Designing a small binder for an F420-dependent oxidoreductase

The site on this PPOX class F420-dependent oxidoreductase from Actinomycetes mixes oily side chains with positively charged arginines and exposed backbone. A binder must cover the greasy surface without leaving polar groups stranded, away from water and partners. All structures and binding effects here come from computation rather than measurement.

Target sequence: MCRRGAVRSVAGMRTATDFHELAGARYILLTTYRRDGTPVPTPLWHVVIDGVVYTSTGEGLGKVKRIRHNPDVTISACTVRGRPTGPTYAARARVLEGAESRWANRKKRNRYLLGPLVHAVERVVQRHRFVGIAIEPAG

The starting design is a helical minibinder of 88 residues: MREKLDKYRERLEEIDDDDEDAKEEVWAEIREALLEYFDELTEDVSDEYKRYADDFLISVAQNVGIMPVEELIKLISLFEEFVALARQ

The two are predicted to dock like this:
């Protein structure tokens, strides 16, 4: 019979070698950080290609500015409400440019363009400037 | 929802254009209001249609702040039509 002694309660962020396990998640929660360290979580559409998470968003939105200043982020699978449904991983985000940015935006959108409702929304949304984001495991 | 969005538009117009943190906070409130409204609208629809509603919501929410409130109102009206058809 094994008696448990005092156990240090450790809540830690996991590391991974790639993000292929996130390919099955419908949405991801990307947390970016303000300069004062305040976390800003955002649920996003995503796609996983070769173990890298790709997403895209409006170029002028705060998450893009935050990534440019601090590429250290966290990522997890989540519900539409942004509740994590699996481990939270340390990651590095990179704002994409040029053809790579357009490619990432297209790949992400294609995963979700499944009916006329989403197509109609995306025609309006995509009139605005978008930038792709690559999210890779930290370390 | 239209009346609530008009009030958010007024709040956004009062914020300096370069105060991105304040504008982002209002857009976060808009996102939460949309989540609550969509939950109410889709309570009776099948899981398949809820999936489409969720994809639509995230399409809008991941980009709130990029479009004027007037465009958002039009998209919400389109969604309301979708839900009405899905309840048949």
């Amino acid at each position: 019979m094994c008696r448990r002694g005092a156990v240090r309660s450790v809540a830690g962020m996991r590391t991974a070698t790639d993000f292929h396990e996130l390919a099955g998640a419908r949405y991801i929660l990307l947390t970016t950080y303000r300069r004062d360290g305040t976390p800003v979580p955002t649920p996003l559409w995503h796609v996983v290609i070769d173990g890298v998470v790709y997403t895209s968003t409006g170029e002028g939105l705060g998450k893009v500015k935050r990534i440019r200043h601090n590429p250290d982020v966290t990522i997890s699978a989540c519900t539409v409400r942004g509740r994590p449904t699996g481990p939270t991983y340390a990651a590095r985000a990179r704002v994409l440019e040029g053809a790579e940015s357009r490619w990432a935006n297209r790949k992400k959108r294609n995963r979700y363009l499944l009916g006329p409702l989403v197509h109609a929304v995306e025609r309006v949304v995509q009139r605005h400037r978008f930038v792709g984001i690559a999210i890779e495991p930290a370390g | 929802m239209r009346e609530k969005l008009d009030k958010y538009r007024e709040r956004l117009e009062e914020i300096d254009d370069d105060d991105e943190d304040a504008k982002e906070e209002v857009w976060a409130e808009i996102r939460e209001a949309l989540l609550e409204y969509f939950d109410e609208l889709t309570e009776d629809v099948s899981d398949e249609y809820k999936r489409y509603a969720d994809d639509f919501l995230i399409s809008v929410a991941q980009n709130v702040g990029i479009m004027p409130v007037e465009e958002l109102i039009k998209l919400i009206s389109l969604f309301e039509e979708f839900v009405a058809l899905a309840r048949q």

Each mutant is built from, and compared with, the best design so far. Mutated positions always belong to the binder.

1. What follows from E36->D and I58->V? E36 in helix 2 has no steady partner, while I58 in helix 3 rests against target Y27, P43, L44, W45 and V80. The modelled interaction gets stronger, and both mutations are kept. D36 forms a salt bridge with target R81, and V58 retains isoleucine's contacts. Either the charge pair or an easier fit could be responsible.

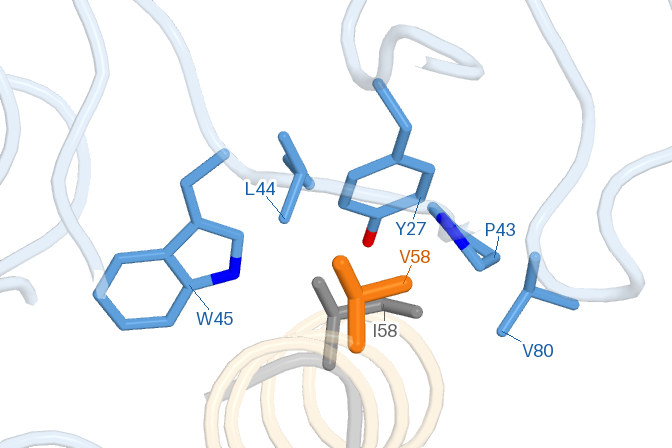
I58->V beside target Y27, P43, L44, W45 and V80, with the old side chain gray, the new one orange and target residues blue. The close-ups each come from a single predicted structure, whose polar contacts are dashed; a bond that most other predictions lack is treated as absent in the text.

2. How do F56->W and L75->Y fare? F56 touches target V121, and L75 in helix 4 touches target V121 and V124. The modelled interaction hardly changes. The larger rings meet the same valines, so their bulk apparently adds little.

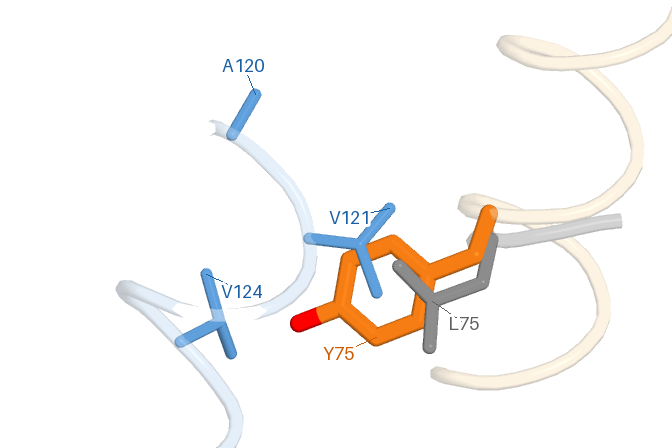
L75->Y with target A120, V121 and V124.

3. What about L35->E, S59->V and E71->N? L35 lies against target R81 and S59 against target W45, while E71 touches target V124 and bonds to R127 and H128. The modelled interaction gets weaker. E35 gains a backbone hydrogen bond with target R81 and V59 reaches target V121, but N71 only grazes V124. Losing the polar links of E71 may contribute, though no mutation is isolated.

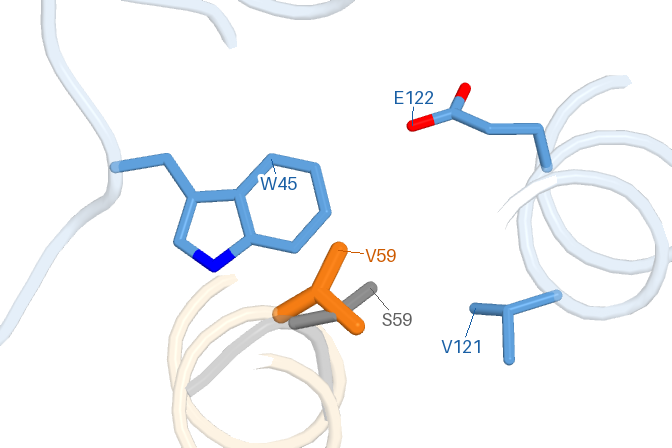
S59->V with target W45, V121 and E122.

4. What does Y52->E do? The tyrosine in helix 3 just brushes target L117. The modelled interaction grows stronger, and E52 is carried forward. It nestles against target G115, P116, L117 and V118, hydrogen-bonding to the backbone of the last two. A carboxylate suits the exposed amides at a helix's start, although removing a poorly seated ring may also matter.

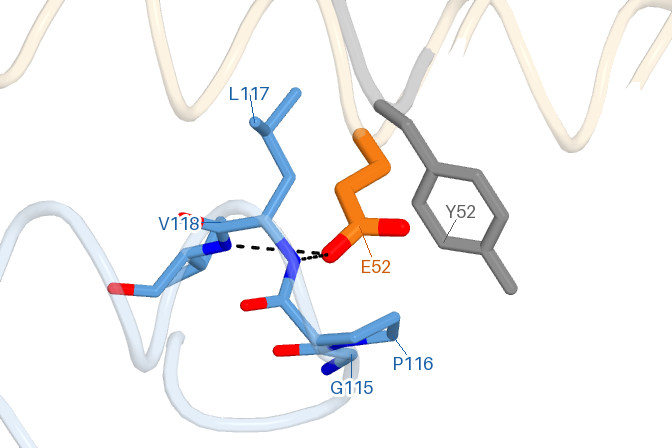
Y52->E with target G115, P116, L117 and V118.

5. Do R51->L and I66->L make a difference? R51 skims target R26 and Y27. I66 touches target G58, L61 and H128, with a backbone hydrogen bond to H128. The modelled interaction stays about level. L51 leans on target R26, and L66 adds target V125 and F130 but gives up the hydrogen bond, perhaps an even trade.

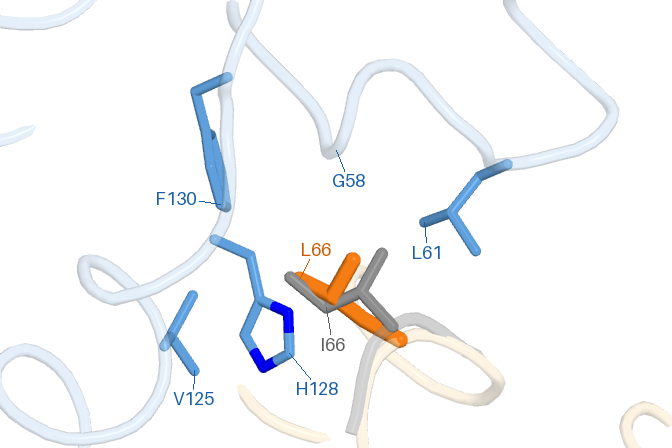
I66->L with target G58, L61, V125, H128 and F130.

6. What comes of E52->D and S59->L? E52 bonds to the backbone of target L117 and V118, and S59 touches target W45. There is little change in the modelled interaction. The shorter D52 preserves those bonds, while L59 extends to target E122 and V125. Both positions seem to allow some variation in size.

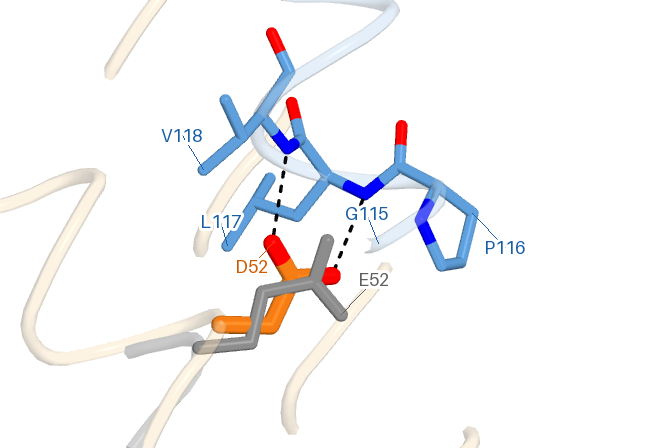
E52->D with target G115, P116, L117 and V118.

7. How does the site respond to D36->Q, E52->I and N63->M? D36 pairs with target R81, E52 bonds to the target backbone, and N63 touches target V125. The modelled interaction becomes much weaker. Q36 loses the salt bridge and I52 the hydrogen bonds, while M63 spreads onto target H128 and F130. Nearby, binder Q62 loses its bonds to target T55 and S56. Lost polar contacts may explain this, but the blame cannot be divided.

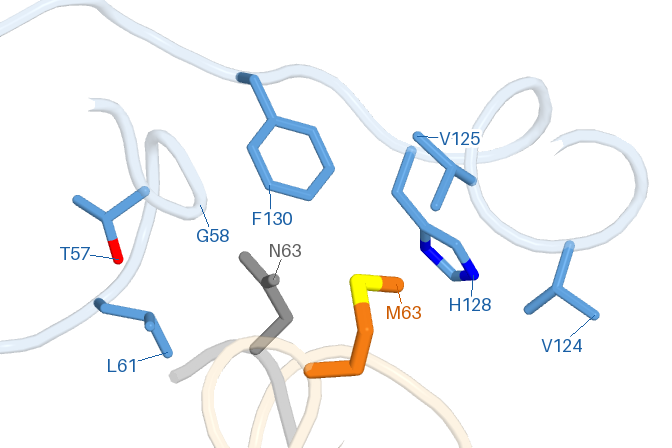
N63->M with target V125, H128 and F130.

8. What does R51->L do alone? R51 makes only glancing contact with target R26 and Y27. The modelled interaction is essentially unchanged. L51 settles against target R26, so removing a positive charge beside this arginine seems to matter little.

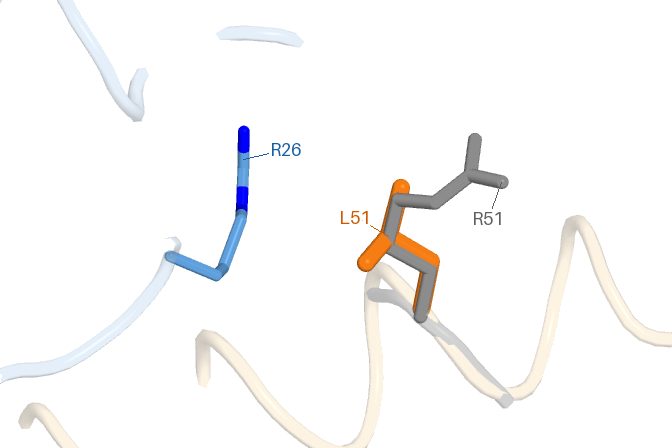
R51->L with target R26.

9. What happens with I66->L, E71->D and S77->D? I66 meets target G58, L61 and H128, E71 grazes target V124, and S77 has no steady partner. This mutant's modelled interaction is stronger, and all three mutations stay. L66 again reaches target V125 and F130, D71 sits against target V124, and D77 makes no lasting contact. Since L66 brought no gain in mutant 5, the aspartates or the combination may matter, perhaps through attraction to an arginine-rich target.

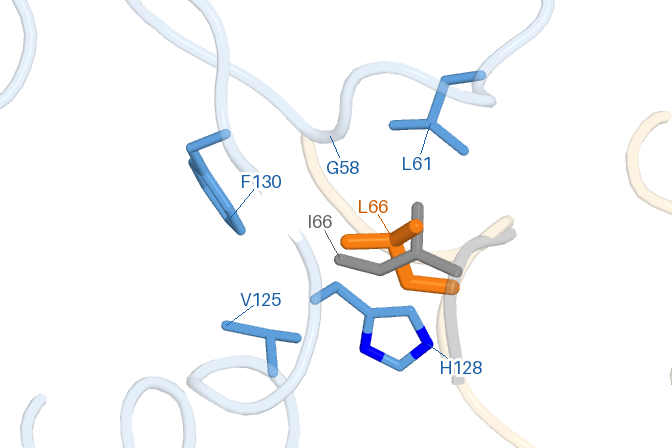
I66->L with target G58, L61, V125, H128 and F130.

10. What is the effect of S59->P? The serine sits within helix 3, against target W45. The modelled interaction weakens sharply. P59 still touches W45 and adds target V121, so its own contacts do not explain the drop. Proline lacks the amide hydrogen that a helix needs and probably distorts this central segment.

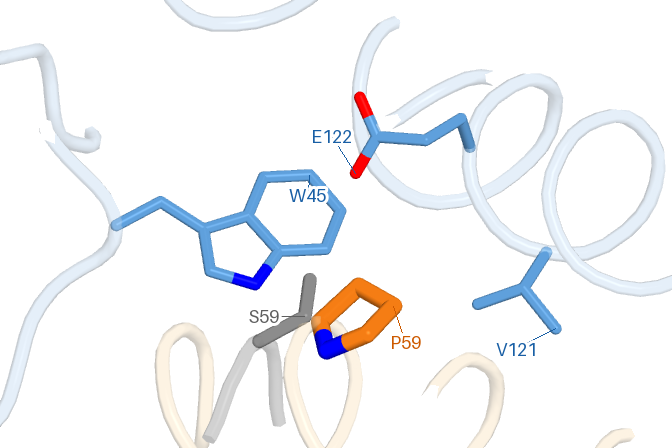
S59->P with target W45, V121 and E122.

11. How do V58->Y and L66->S turn out? V58 occupies the patch around target Y27 and W45, while L66 lies among target G58, L61, V125, H128 and F130. The result is a far weaker modelled interaction. Y58 hydrogen-bonds to the backbone of target T79, V80 and G82 but leaves W45, and S66 retains only H128. Crowding at one position, lost nonpolar cover at the other, or both could be the cause.

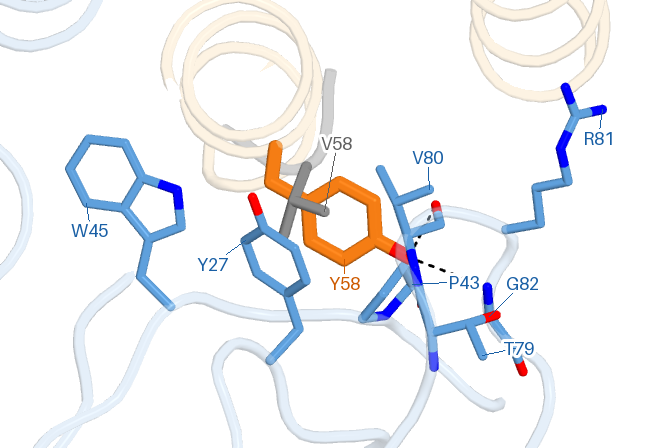
V58->Y with target Y27, P43, W45, T79, V80 and G82.

12. What results from E52->L, S59->I and D71->E? E52 bonds to the backbone of target L117, S59 touches target W45, and D71 touches target V124. The modelled interaction holds roughly steady. L52 shifts to target L113, I59 adds target V121, and E71 stays on V124. New nonpolar contacts may offset the lost hydrogen bond.

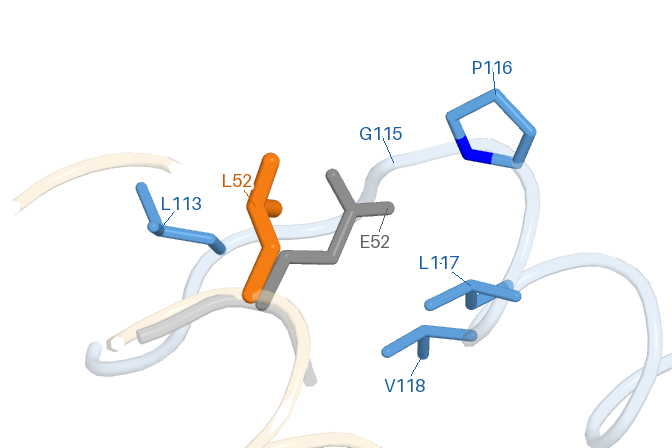
E52->L with target L113, G115, P116 and L117.

13. What about D55->M with P68->E? D55 forms a salt bridge with target R26 and hydrogen bonds with target Y27 and W45. P68, in a loop, has no steady partner. The modelled interaction gets much weaker. M55 touches target W45 and Y112 without those polar bonds, and E68 finds no partner. Losing the aspartate's network is a likely cause, though the loop may also miss proline's stiffness.

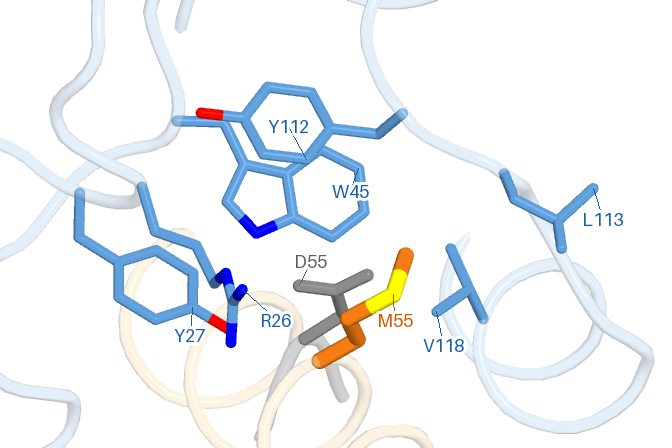
D55->M with target R26, Y27, W45 and Y112.

14. What follows from E24->R, D55->M and L66->E? E24 brushes target V40, D55 bonds to target R26, Y27 and W45, and L66 lies by target L61, V125 and F130. The modelled interaction is far weaker. R24 brings positive charge near target R34 and R66. M55 keeps the backbone hydrogen bonds but loses the salt bridge. E66 bonds to the backbone of target G60 and L61 but leaves V125 and F130. Each could plausibly cost something.

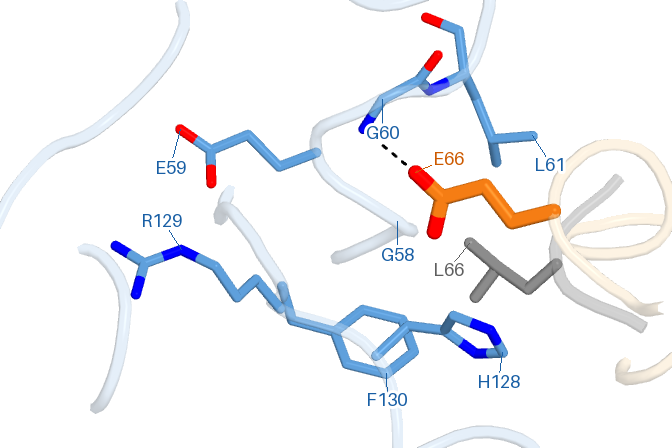
L66->E with target G58, G60, L61, H128 and F130.

15. What does E52->I do alone? E52 touches target G115, P116 and L117, bonding to the backbone of L117. The modelled interaction barely moves. I52 keeps only a nonpolar contact with L117, so the hydrogen bond appears dispensable in this design. The gain in mutant 4 may owe more to removing tyrosine, and the drop in mutant 7 more to its other mutations.

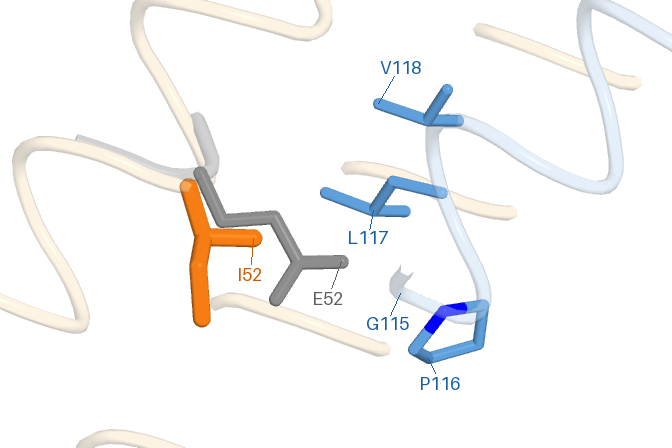
E52->I with target G115, P116, L117 and V118.

16. Does E32->D matter? E32 in helix 2 lies along target R81 and forms a salt bridge with it. The modelled interaction remains about the same. D32 preserves the bridge, suggesting that either acid's reach is enough.

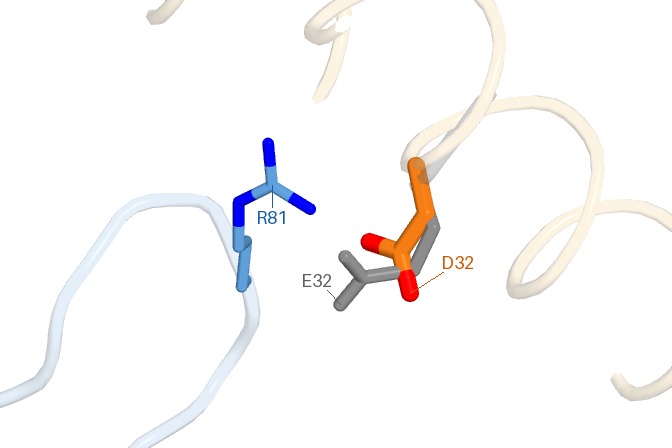
E32->D with target R81.

The best design overall is mutant 9, which carries E36->D, Y52->E, I58->V, I66->L, E71->D and S77->D. Its modelled interaction is far stronger than that of the starting design, and its interface is predicted with confidence.

Final sequence: MREKLDKYRERLEEIDDDDEDAKEEVWAEIREALLDYFDELTEDVSDEYKREADDFLVSVAQNVGLMPVEDLIKLIDLFEEFVALARQ

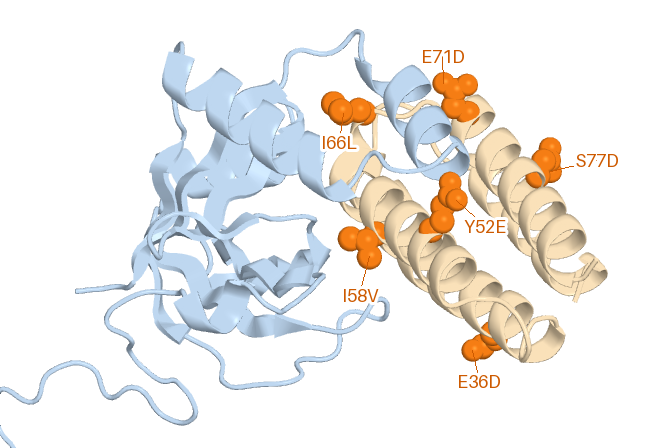
The final complex, with the target pale blue, the binder pale orange and side chains that differ from the start as orange spheres.

The predictions favor a binder whose helix 3 carries the center of the interface. They point to a compact nonpolar residue at binder position 58 for the patch around target Y27 and W45, and leucine or isoleucine at 66 near target L61 and H128. Binder D55 pairs with target R26, and Q62 hydrogen-bonds to target T55 and the nearby backbone. Binder F56, L78 and F82 cover target L117, while acids at 32, 36 and 39 surround target R81. Binder position 52 accepts acidic or aliphatic side chains, with glutamate preferred to tyrosine.

The clearest thing to avoid is proline at binder position 59. The predictions also disfavor mutants that lose the acid at 55, put a large ring at 58 or a polar residue at 66, or place positive charge near target R34 and R66, although those mutations were tested only in combinations.